User: My target is the recombinase domain of Staphylococcus aureus XerD, a tyrosine recombinase. Where does this nanobody sit on it?

Target: KLPDVLNVDEVLALLETPDLNKINGYRDRTMLELLYATGMRVSELIHLELENVNLIMGFVRVFGKGDKERIVPLGDAVIEYLTTYIETIRPQLLKKTVTEVLFLNMHGKPLSRQAIWKMIKQNGVKANIKKTLTPHTLRHSFATHLLENGADLRAVQEMLGHSDISTTQLYTHVSKSQIRKMYN

Starting nanobody: EVKLVESGGGLVQPGGSLRLSCAASGFTIGGNLMGWYRQTPGKQRDLVADIFSARRIKYGDSVKGRFTISRDNTKNTVYLQMNSLKPEDTAVYYCARIHQFIFIKKVYWGQGTQVTVSS

Folding the sequences together gives this model.
């Protein structure tokens, strides 16, 4: 019932799979890095715009349901991928398109949720990940890893943009189950 | 399996130079944040330098202008050129592959190589 959680080594294997020598490979690596580093939903990722990213101050503004904004800090690795993507990769994807959308397909248009899910599945196969991947696997892994490393539950809720108590209960349930298995 | 093997450490007089090498295996250093840290007994490991790309190189304040980090992707090797060495630079130097997210830092360390600066 609960989605599988990737351990850190599995996440790194997944993230490292795209071919950085290809334009779409670099874009895909950047999207994976951002998804894991922030826990944002795929639906939120595809709507990100250039102005939502502040690389100097190191954060991203994410707009969820009801246009509710949250600020998620970015680590150095994500900042580096985003910088290279914006400066060198994205211009090649734009063609003649004029848009503020951050992540573009090869035609200069926004990516679909299905395209990103397909990309995640394909890279999971290449990375030899045996666990079941879903569109939320990276988000669940992010939340779990933060909690395991001592992050406050309320801070995790804010980063994930929870306004729904049932989603919070799901993460709390997974954490308790994991702890009990350690004692058994 | 990720492995980092340092070499090039040793004893050198103040004002001298050393070049450290870190041979990486089990991954390609391109597209990874790679770095050098150093540690003296009883203290935490301090960042000396890290490199992601030609545009993204950082140095610790105490080594700016004296140390240069570089890499050779064809040899899968990271280098640290240390010039104008001071006794304060005496430490074990570790090569590192760094994955850093908000509250999570996963670092793959090498075995370390001793650098001693003494007259």
């Amino acid at each position: 019932k609960l989605p599988d959680v990737l351990n850190v080594d599995e996440v790194l294997a997944l993230l490292e799979t795209p071919d950085l020598n290809k334009i779409n490979g670099y874009r895909d690596r950047t999207m994976l890095e951002l998804l894991y580093a922030t826990g944002m939903r795929v639906s939120e990722l595809i709507h990100l715009e250039l102005e939502n990213v502040n690389l100097i101050m190191g954060f991203v503004r994410v707009f969820g349901k009801g246009d509710k904004e949250r600020i998620v800090p970015l680590g150095d690795a994500v900042i580096e991928y985003l910088t290279t993507y914006i400066e060198t990769i994205r211009p090649q994807l734009l063609k003649k398109t004029v848009t503020e959308v951050l992540f573009l397909n090869m035609h200069g248009k926004p990516l679909s949720r299905q395209a990103i899910w397909k990309m995640i599945k394909q890279n999971g196969v290449k990375a030899n990940i045996k666990k079941t991947l879903t569109p939320h696997t990276l988000r669940h892994s992010f939340a779990t890893h933060l909690l395991e490393n001592g992050a406050d539950l309320r801070a995790v809720q804010e980063m994930l943009g929870h306004s729904d108590i049932s989603t919070t209960q799901l993460y709390t349930h997974v954490s308790k189950s994991q702890i009990r298995k350690m004692y058994n | 399996e990720v492995k980092l093997v340092e070499s090039g450490g040793g004893l050198v007089q103040p004002g001298g130079s050393l070049r450290l090498s870190c041979a990486a295996s089990g991954f390609t250093i391109g597209g990874n944040l790679m770095g050098w840290y150093r540690q003296t007994p009883g203290k935490q490991r301090d960042l000396v330098a890290d490199i992601f790309s030609a545009r993204r190189i950082k140095y610790g304040d105490s080594v700016k202008g004296r140390f240069t980090i570089s890499r050779d992707n064809t040899k899968n090797t990271v280098y640290l050129q240390m010039n104008s060495l001071k006794p304060e630079d005496t430490a074990v130097y570790y090569c590192a592959r760094i994955h850093q997210f908000i509250f999570i830092k996963k670092v793959y360390w090498g075995q370390g190589t001793q650098v001693t600066v003494s007259s």

Reply: It covers a mostly helical surface, where hydrophobic target residues such as L12, Y36 and L146 lie alongside acidic D9, E16, D76 and E80. All structures and binding outcomes here come from computation, not experiment. Numbering is sequential along each chain, without an antibody scheme, and the parent is the best design so far.

User: What does R55Y/R56A/H99W do?

Reply: In CDR2, R55 grazes target E87 and R56 forms salt bridges with D76 and E80; in CDR3, H99 rests on target L12. The mutant is predicted to weaken binding greatly. No reliable pose emerges, though lost charge pairing and a bulky tryptophan are plausible causes.

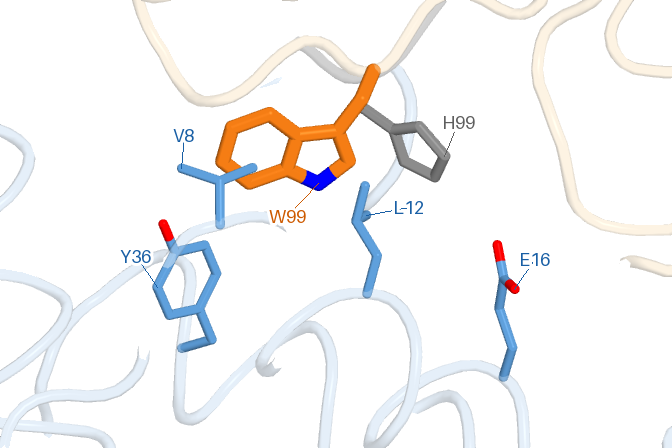
H99W near target V8, L12, E16 and Y36, with the old side chain gray, the new orange and target residues blue. Only one of the repeated predictions is pictured each time, with dashes for its possible hydrogen bonds; the text follows the consensus of the predictions, so the two can differ.

User: And Q100E?

Reply: Q100, in CDR3, has no lasting target contact. The substitution is predicted to be slightly beneficial, and this mutant becomes the parent. Glutamate finds no steady partner either, so contacts do not explain the gain.

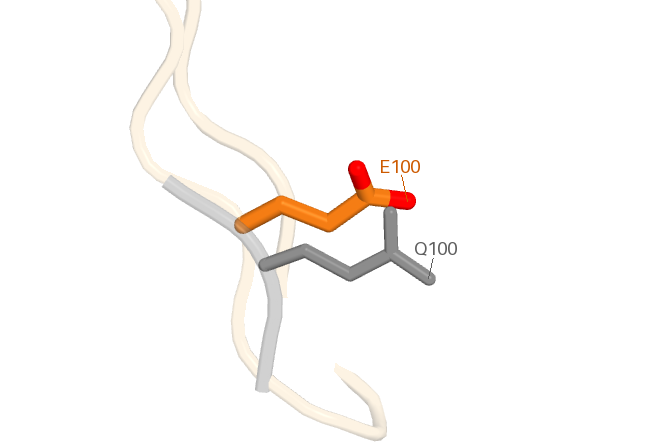
Q100E, with no target residue close enough to draw.

User: What about R56N/H99F/E100Q?

Reply: R56 pairs with target D76 and leans on E80, H99 touches target L12 and hydrogen-bonds to E16, and E100 is free. This set is predicted to be strongly deleterious. Its pose is uncertain, but it may suffer from removing partners for two target acids.

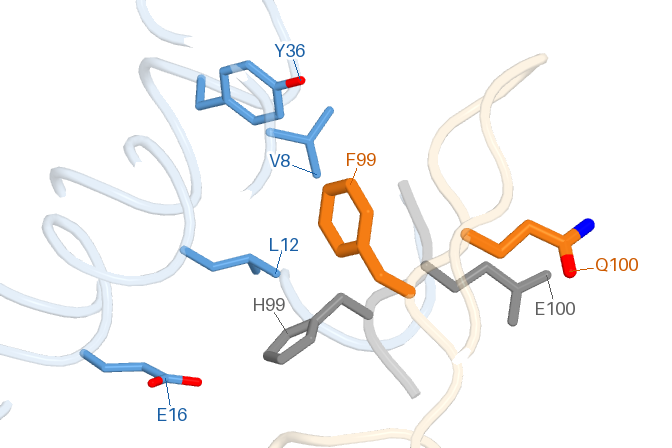
H99F/E100Q with target V8, L12, E16 and Y36.

User: How does R55A/R97Y/F101M fare?

Reply: In this parent, R55 forms a salt bridge with target E80 and contacts T83 and T84. In CDR3, R97 pairs with target E16, and F101 lies against target L12 and Y36. The combination is predicted to be very damaging and cannot be placed confidently. Losing two arginines from an acidic site is a likely cost.

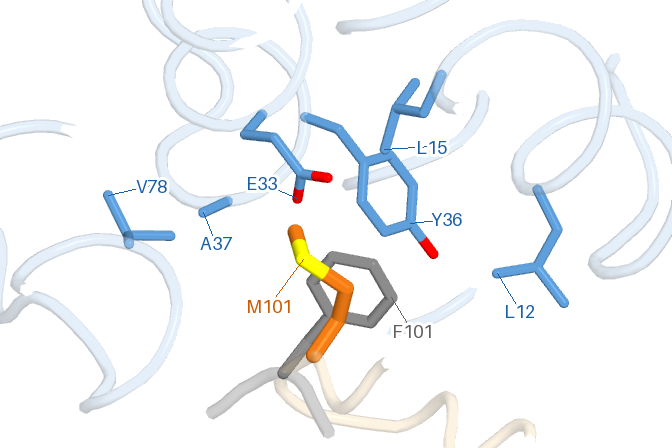
F101M among target L12, E33, Y36 and A37.

User: What happens with T28N?

Reply: T28, in CDR1, makes no steady contact, and the change is predicted to be neutral. Asparagine is equally unengaged, despite some added packing elsewhere. The parent keeps threonine.

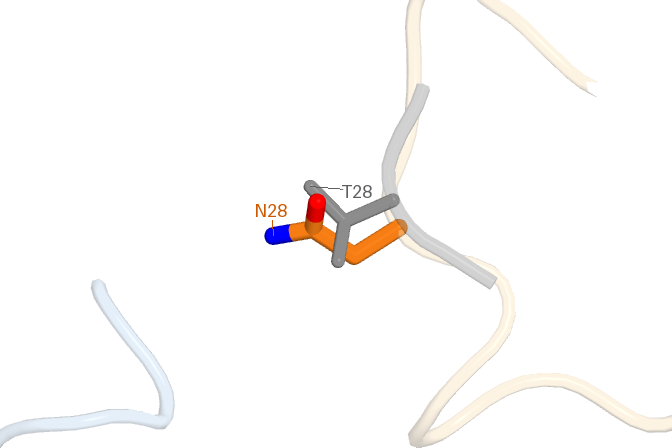
T28N, with no target residue near enough to show.

User: And F52E/H99R/I102E/I104S?

Reply: F52 in CDR2 covers target A77, E80 and Y81. In CDR3, H99 meets target L12 and E16, I102 meets P73, and I104 meets H145 and N149. Together the substitutions are predicted to weaken binding severely, leaving no dependable pose. Three hydrophobic side chains turn polar, and E52 may be repelled by target E80.

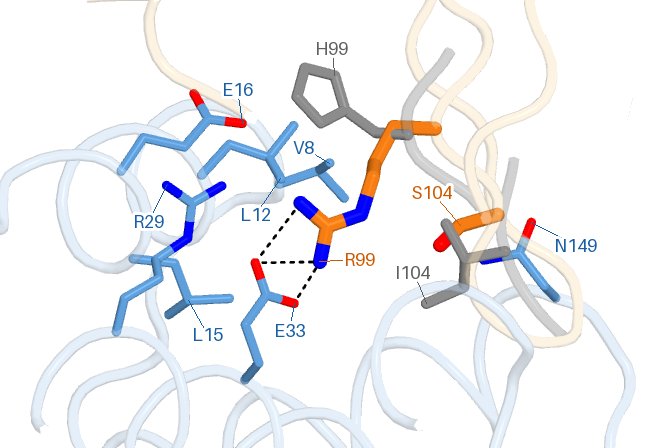
H99R/I104S near target L12, E16, E33 and N149.

User: What of G31D/N32R/R97H?

Reply: In CDR1, the G31 backbone hydrogen-bonds to target Y81, and N32 brushes target E16, the salt-bridge partner of binder R97. This mutant is predicted to be highly deleterious. With no trustworthy pose, crowding at position 31 and loss of that bridge are only guesses.

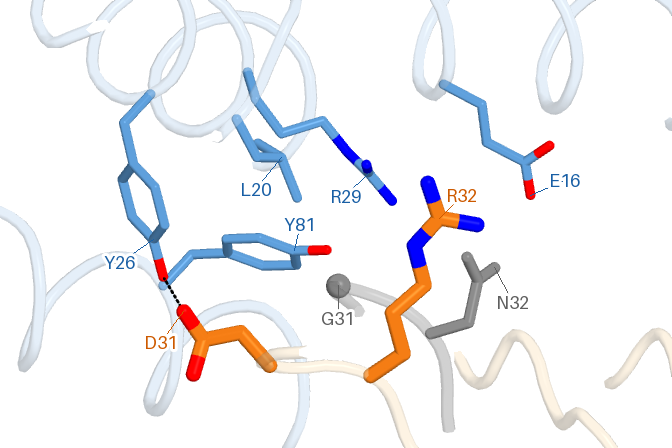
G31D/N32R beside target E16, L20, R29 and Y81.

User: How about I29V/E100Q/F103I/V107P?

Reply: Only F103, in CDR3, has a steady contact, with target L146. The set is predicted to be severely damaging, and its placement is unresolved. Proline might distort CDR3, but its effect cannot be separated from the others.

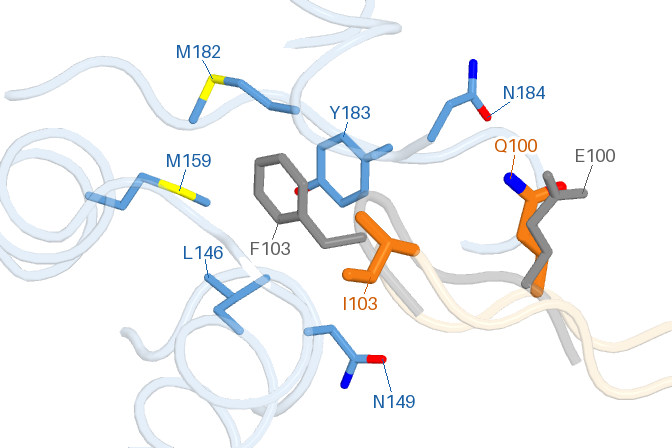
F103I/E100Q with target L146, N149, M159 and Y183.

User: What does G30R/H99Q/I102G/K106I do?

Reply: G30 in CDR1 skims target L20. In CDR3, H99 contacts target L12 and E16, I102 rests on P73, and K106 pairs with D9. The mutant is predicted to strengthen binding greatly and becomes the parent.

The pose shifts. R30 lies along target L20 and hydrogen-bonds to N21, Q99 stays against target L12, G102 makes a backbone-to-backbone hydrogen bond with target A37, and I106 just reaches target V8 and N149. Binder N32 gains a hydrogen bond to target E16, and E100 one to the target D76 backbone, while some contacts go, including F103 on target L146. Glycine may let the loop approach more closely, though no substitution is tested alone.

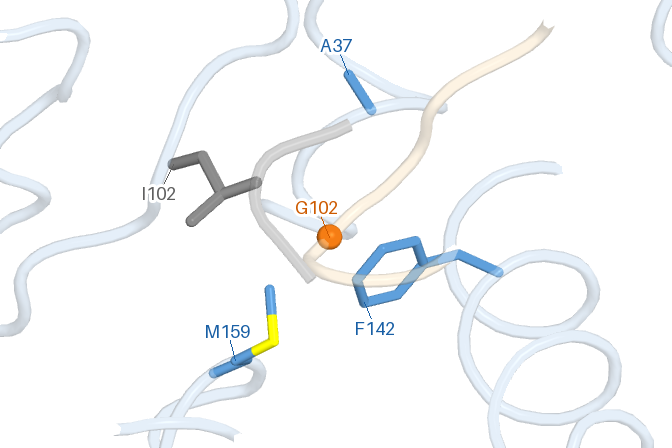
I102G near target A37, F142 and M159, with the old binder laid onto the new pose.

User: And A54E/F101I/F103L?

Reply: A54 in CDR2 is free. F101 now sits among target Y36, A37, F142, H145 and L146, and F103 against target A151, A155, M159 and Y183. This combination is predicted to be slightly advantageous and is carried forward.

E54 remains free, I101 nestles against target Y36, F142 and L146, and L103 moves to target P73. Binder E100 adds a hydrogen bond to the target A77 backbone. Smaller hydrophobic side chains may help the loop settle.

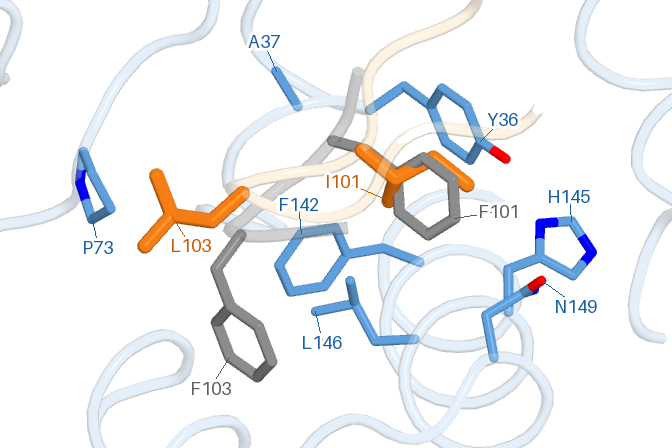
F101I/F103L with target Y36, P73, F142 and L146.

User: What about L33R/F52M/Q99I/L103Y?

Reply: L33 in CDR1 grazes target D76; F52 covers target A77, E80 and Y81; Q99 and L103 touch target L12 and P73, respectively. The mutant is predicted to weaken binding. M52 and I99 keep those partners, and Y103 moves to a patch around target A151 and M159. R33 gains a salt bridge to target D76 while binder R56 loses its own, so the new pairing may merely displace a useful one.

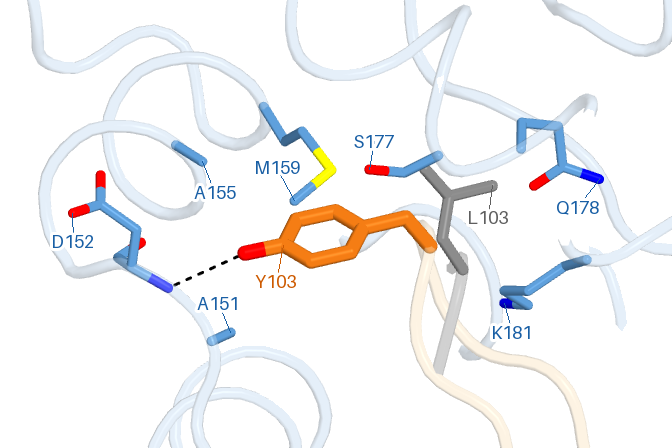
L103Y among target A151, D152, M159 and K181.

User: Does K105R change anything?

Reply: K105, in CDR3, has no regular partner. Arginine is predicted to be tolerated, without benefit, so lysine stays. R105 does form a salt bridge with target D76, but binder R56 and K58 already pair with that acid, perhaps leaving little to gain.

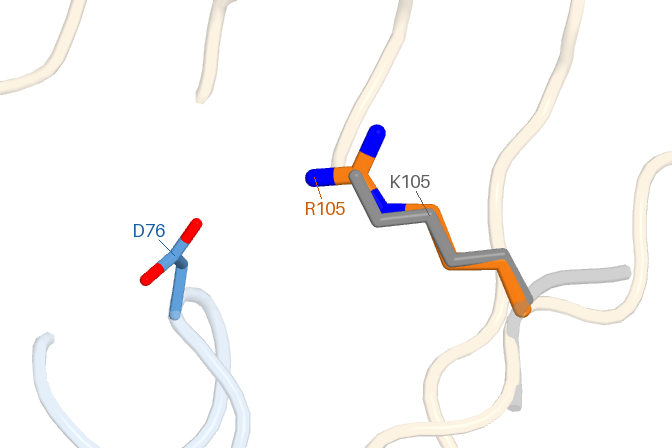
K105R beside target D76.

User: How does G31V/K58H/E100Y/I101V fare?

Reply: The G31 backbone bonds to target R29 and Y81, and K58 in CDR2 pairs with target D76. E100 bonds to the target backbone at D76 and A77, while I101 contacts target Y36, F142 and L146. The set is predicted to be strongly deleterious. No credible pose results; several polar anchors may be failing together.

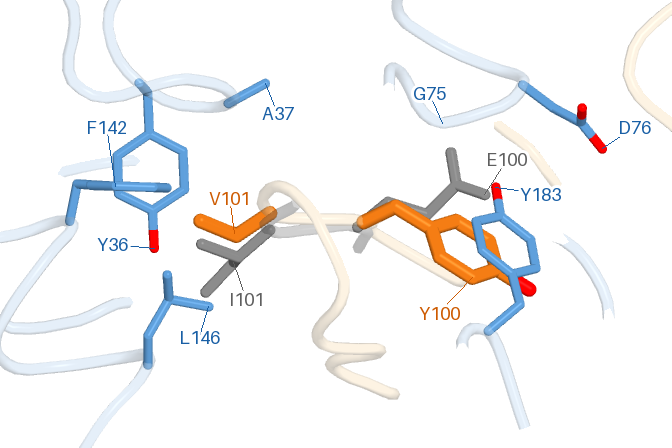
I101V/E100Y near target Y36, G75, D76, F142 and L146.

User: And R30L/Q99L/I106L?

Reply: R30 engages target L20 and N21, Q99 touches L12, and I106 lies against V8 and N149. These substitutions are predicted to be damaging. L99 adds target Y36 and L106 keeps both partners, but L30 only brushes target L20. Losing the hydrogen bond to target N21 may contribute, as may the lost links from binder R55 to target E87 and binder Y108 to target D9.

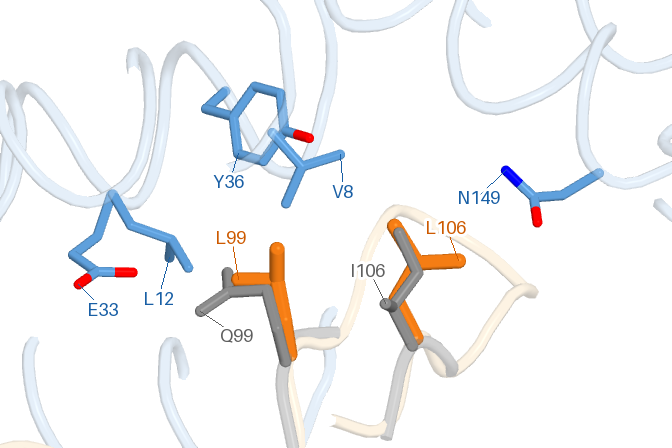
Q99L/I106L with target V8, L12, Y36 and N149.

User: What happens with G31Y?

Reply: G31 holds target R29 and Y81 through its backbone. Tyrosine is predicted to weaken binding sharply. It keeps those bonds and adds packing with target L20, yet binder R30 loses target N21, I106 loses V8, and Y108 loses its bond to D9. The ring may nudge the whole interface, at a cost that new CDR3 contacts do not repay.

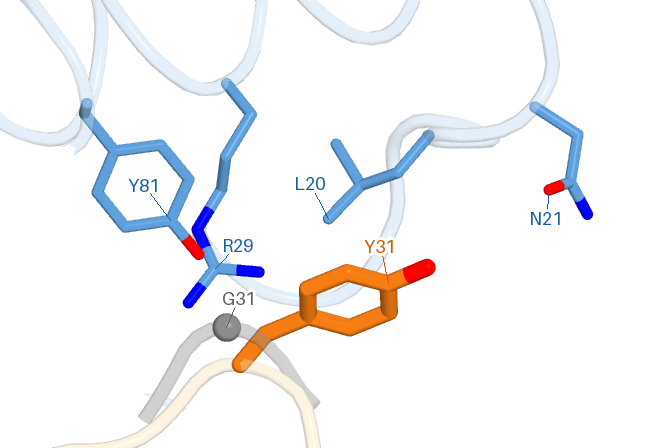
G31Y beside target L20, N21, R29 and Y81.

User: What about I106L alone?

Reply: I106 touches target V8 and N149. The swap is predicted to be neutral and is not kept. Leucine retains the contact with target V8, so either aliphatic shape seems to serve. This suggests that R30L/Q99L/I106L suffers mainly from one or both of its other substitutions.

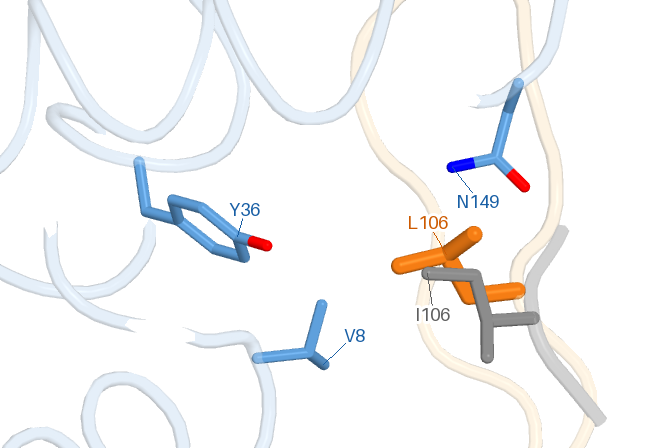
I106L near target V8, Y36 and N149.

User: And I101F?

Reply: I101 sits against target Y36, F142 and L146. Restoring phenylalanine is predicted to be deleterious. The ring adds target H145, but binder E100 loses its bond to target A77 and I106 leaves target N149. In this parent, isoleucine seems to let its neighbors fit better.

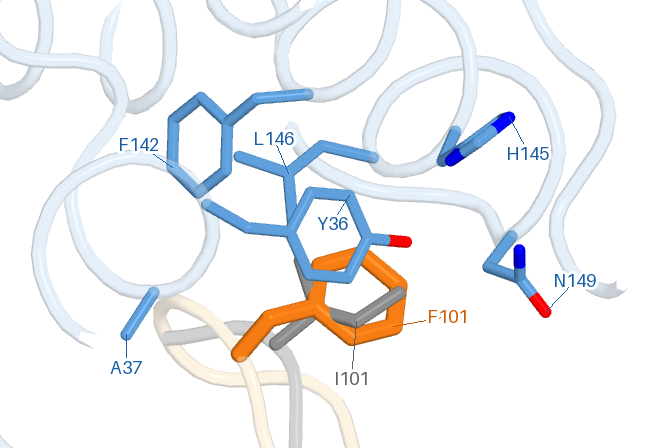
I101F among target Y36, F142, H145 and L146.

User: How about R56N/K58Y/I101G/I106A?

Reply: R56 and K58 pair with target D76, I101 fills the patch by target Y36, and I106 meets target V8 and N149. The mutant is predicted to be very damaging and has no reliable pose, probably because salt bridges and hydrophobic packing are removed together.

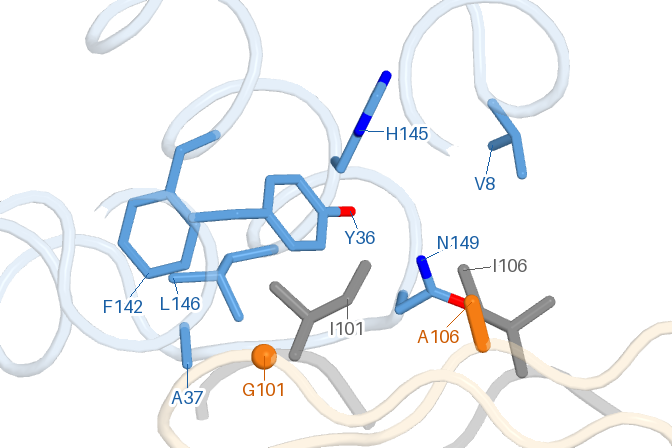
I101G/I106A with target V8, Y36, F142, L146 and N149.

User: Which design is best overall?

Reply: The one carrying G30R/A54E/H99Q/Q100E/F101I/I102G/F103L/K106I. It is predicted to bind far more strongly than the start, with a confidently modelled interface.

Final nanobody: EVKLVESGGGLVQPGGSLRLSCAASGFTIRGNLMGWYRQTPGKQRDLVADIFSERRIKYGDSVKGRFTISRDNTKNTVYLQMNSLKPEDTAVYYCARIQEIGLIKIVYWGQGTQVTVSS

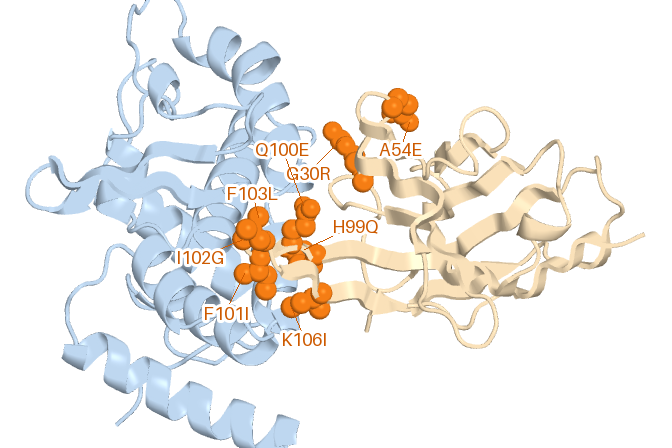
The final complex, with the target pale blue, the binder pale orange and side chains that differ from the start as orange spheres.

User: What does this target want from a binder?

Reply: The predictions favor a hydrophobic CDR3 with aliphatic side chains: I101 on target Y36, F142 and L146, L103 on P73, I104 on L146 and N149, and isoleucine or leucine at 106 by V8. Within that loop, G102 and E100 hydrogen-bond to the target backbone, while Q99 and Y108 cover target L12.

Around it, they favor basic residues facing acids: binder R56 and K58 at target D76, R55 at E87, and R97 at E16. Binder F52 supplies packing on target A77, E80 and Y81, and R30, G31 and N32 anchor CDR1 through hydrogen bonds. Most of these preferences rest on contacts and grouped substitutions.

Single substitutions argue against tyrosine at binder position 31 and phenylalanine at 101. Grouped ones argue against stripping away the basic anchors or hydrophobic packing. An added contact is not expected to help if existing ones are given up to make it.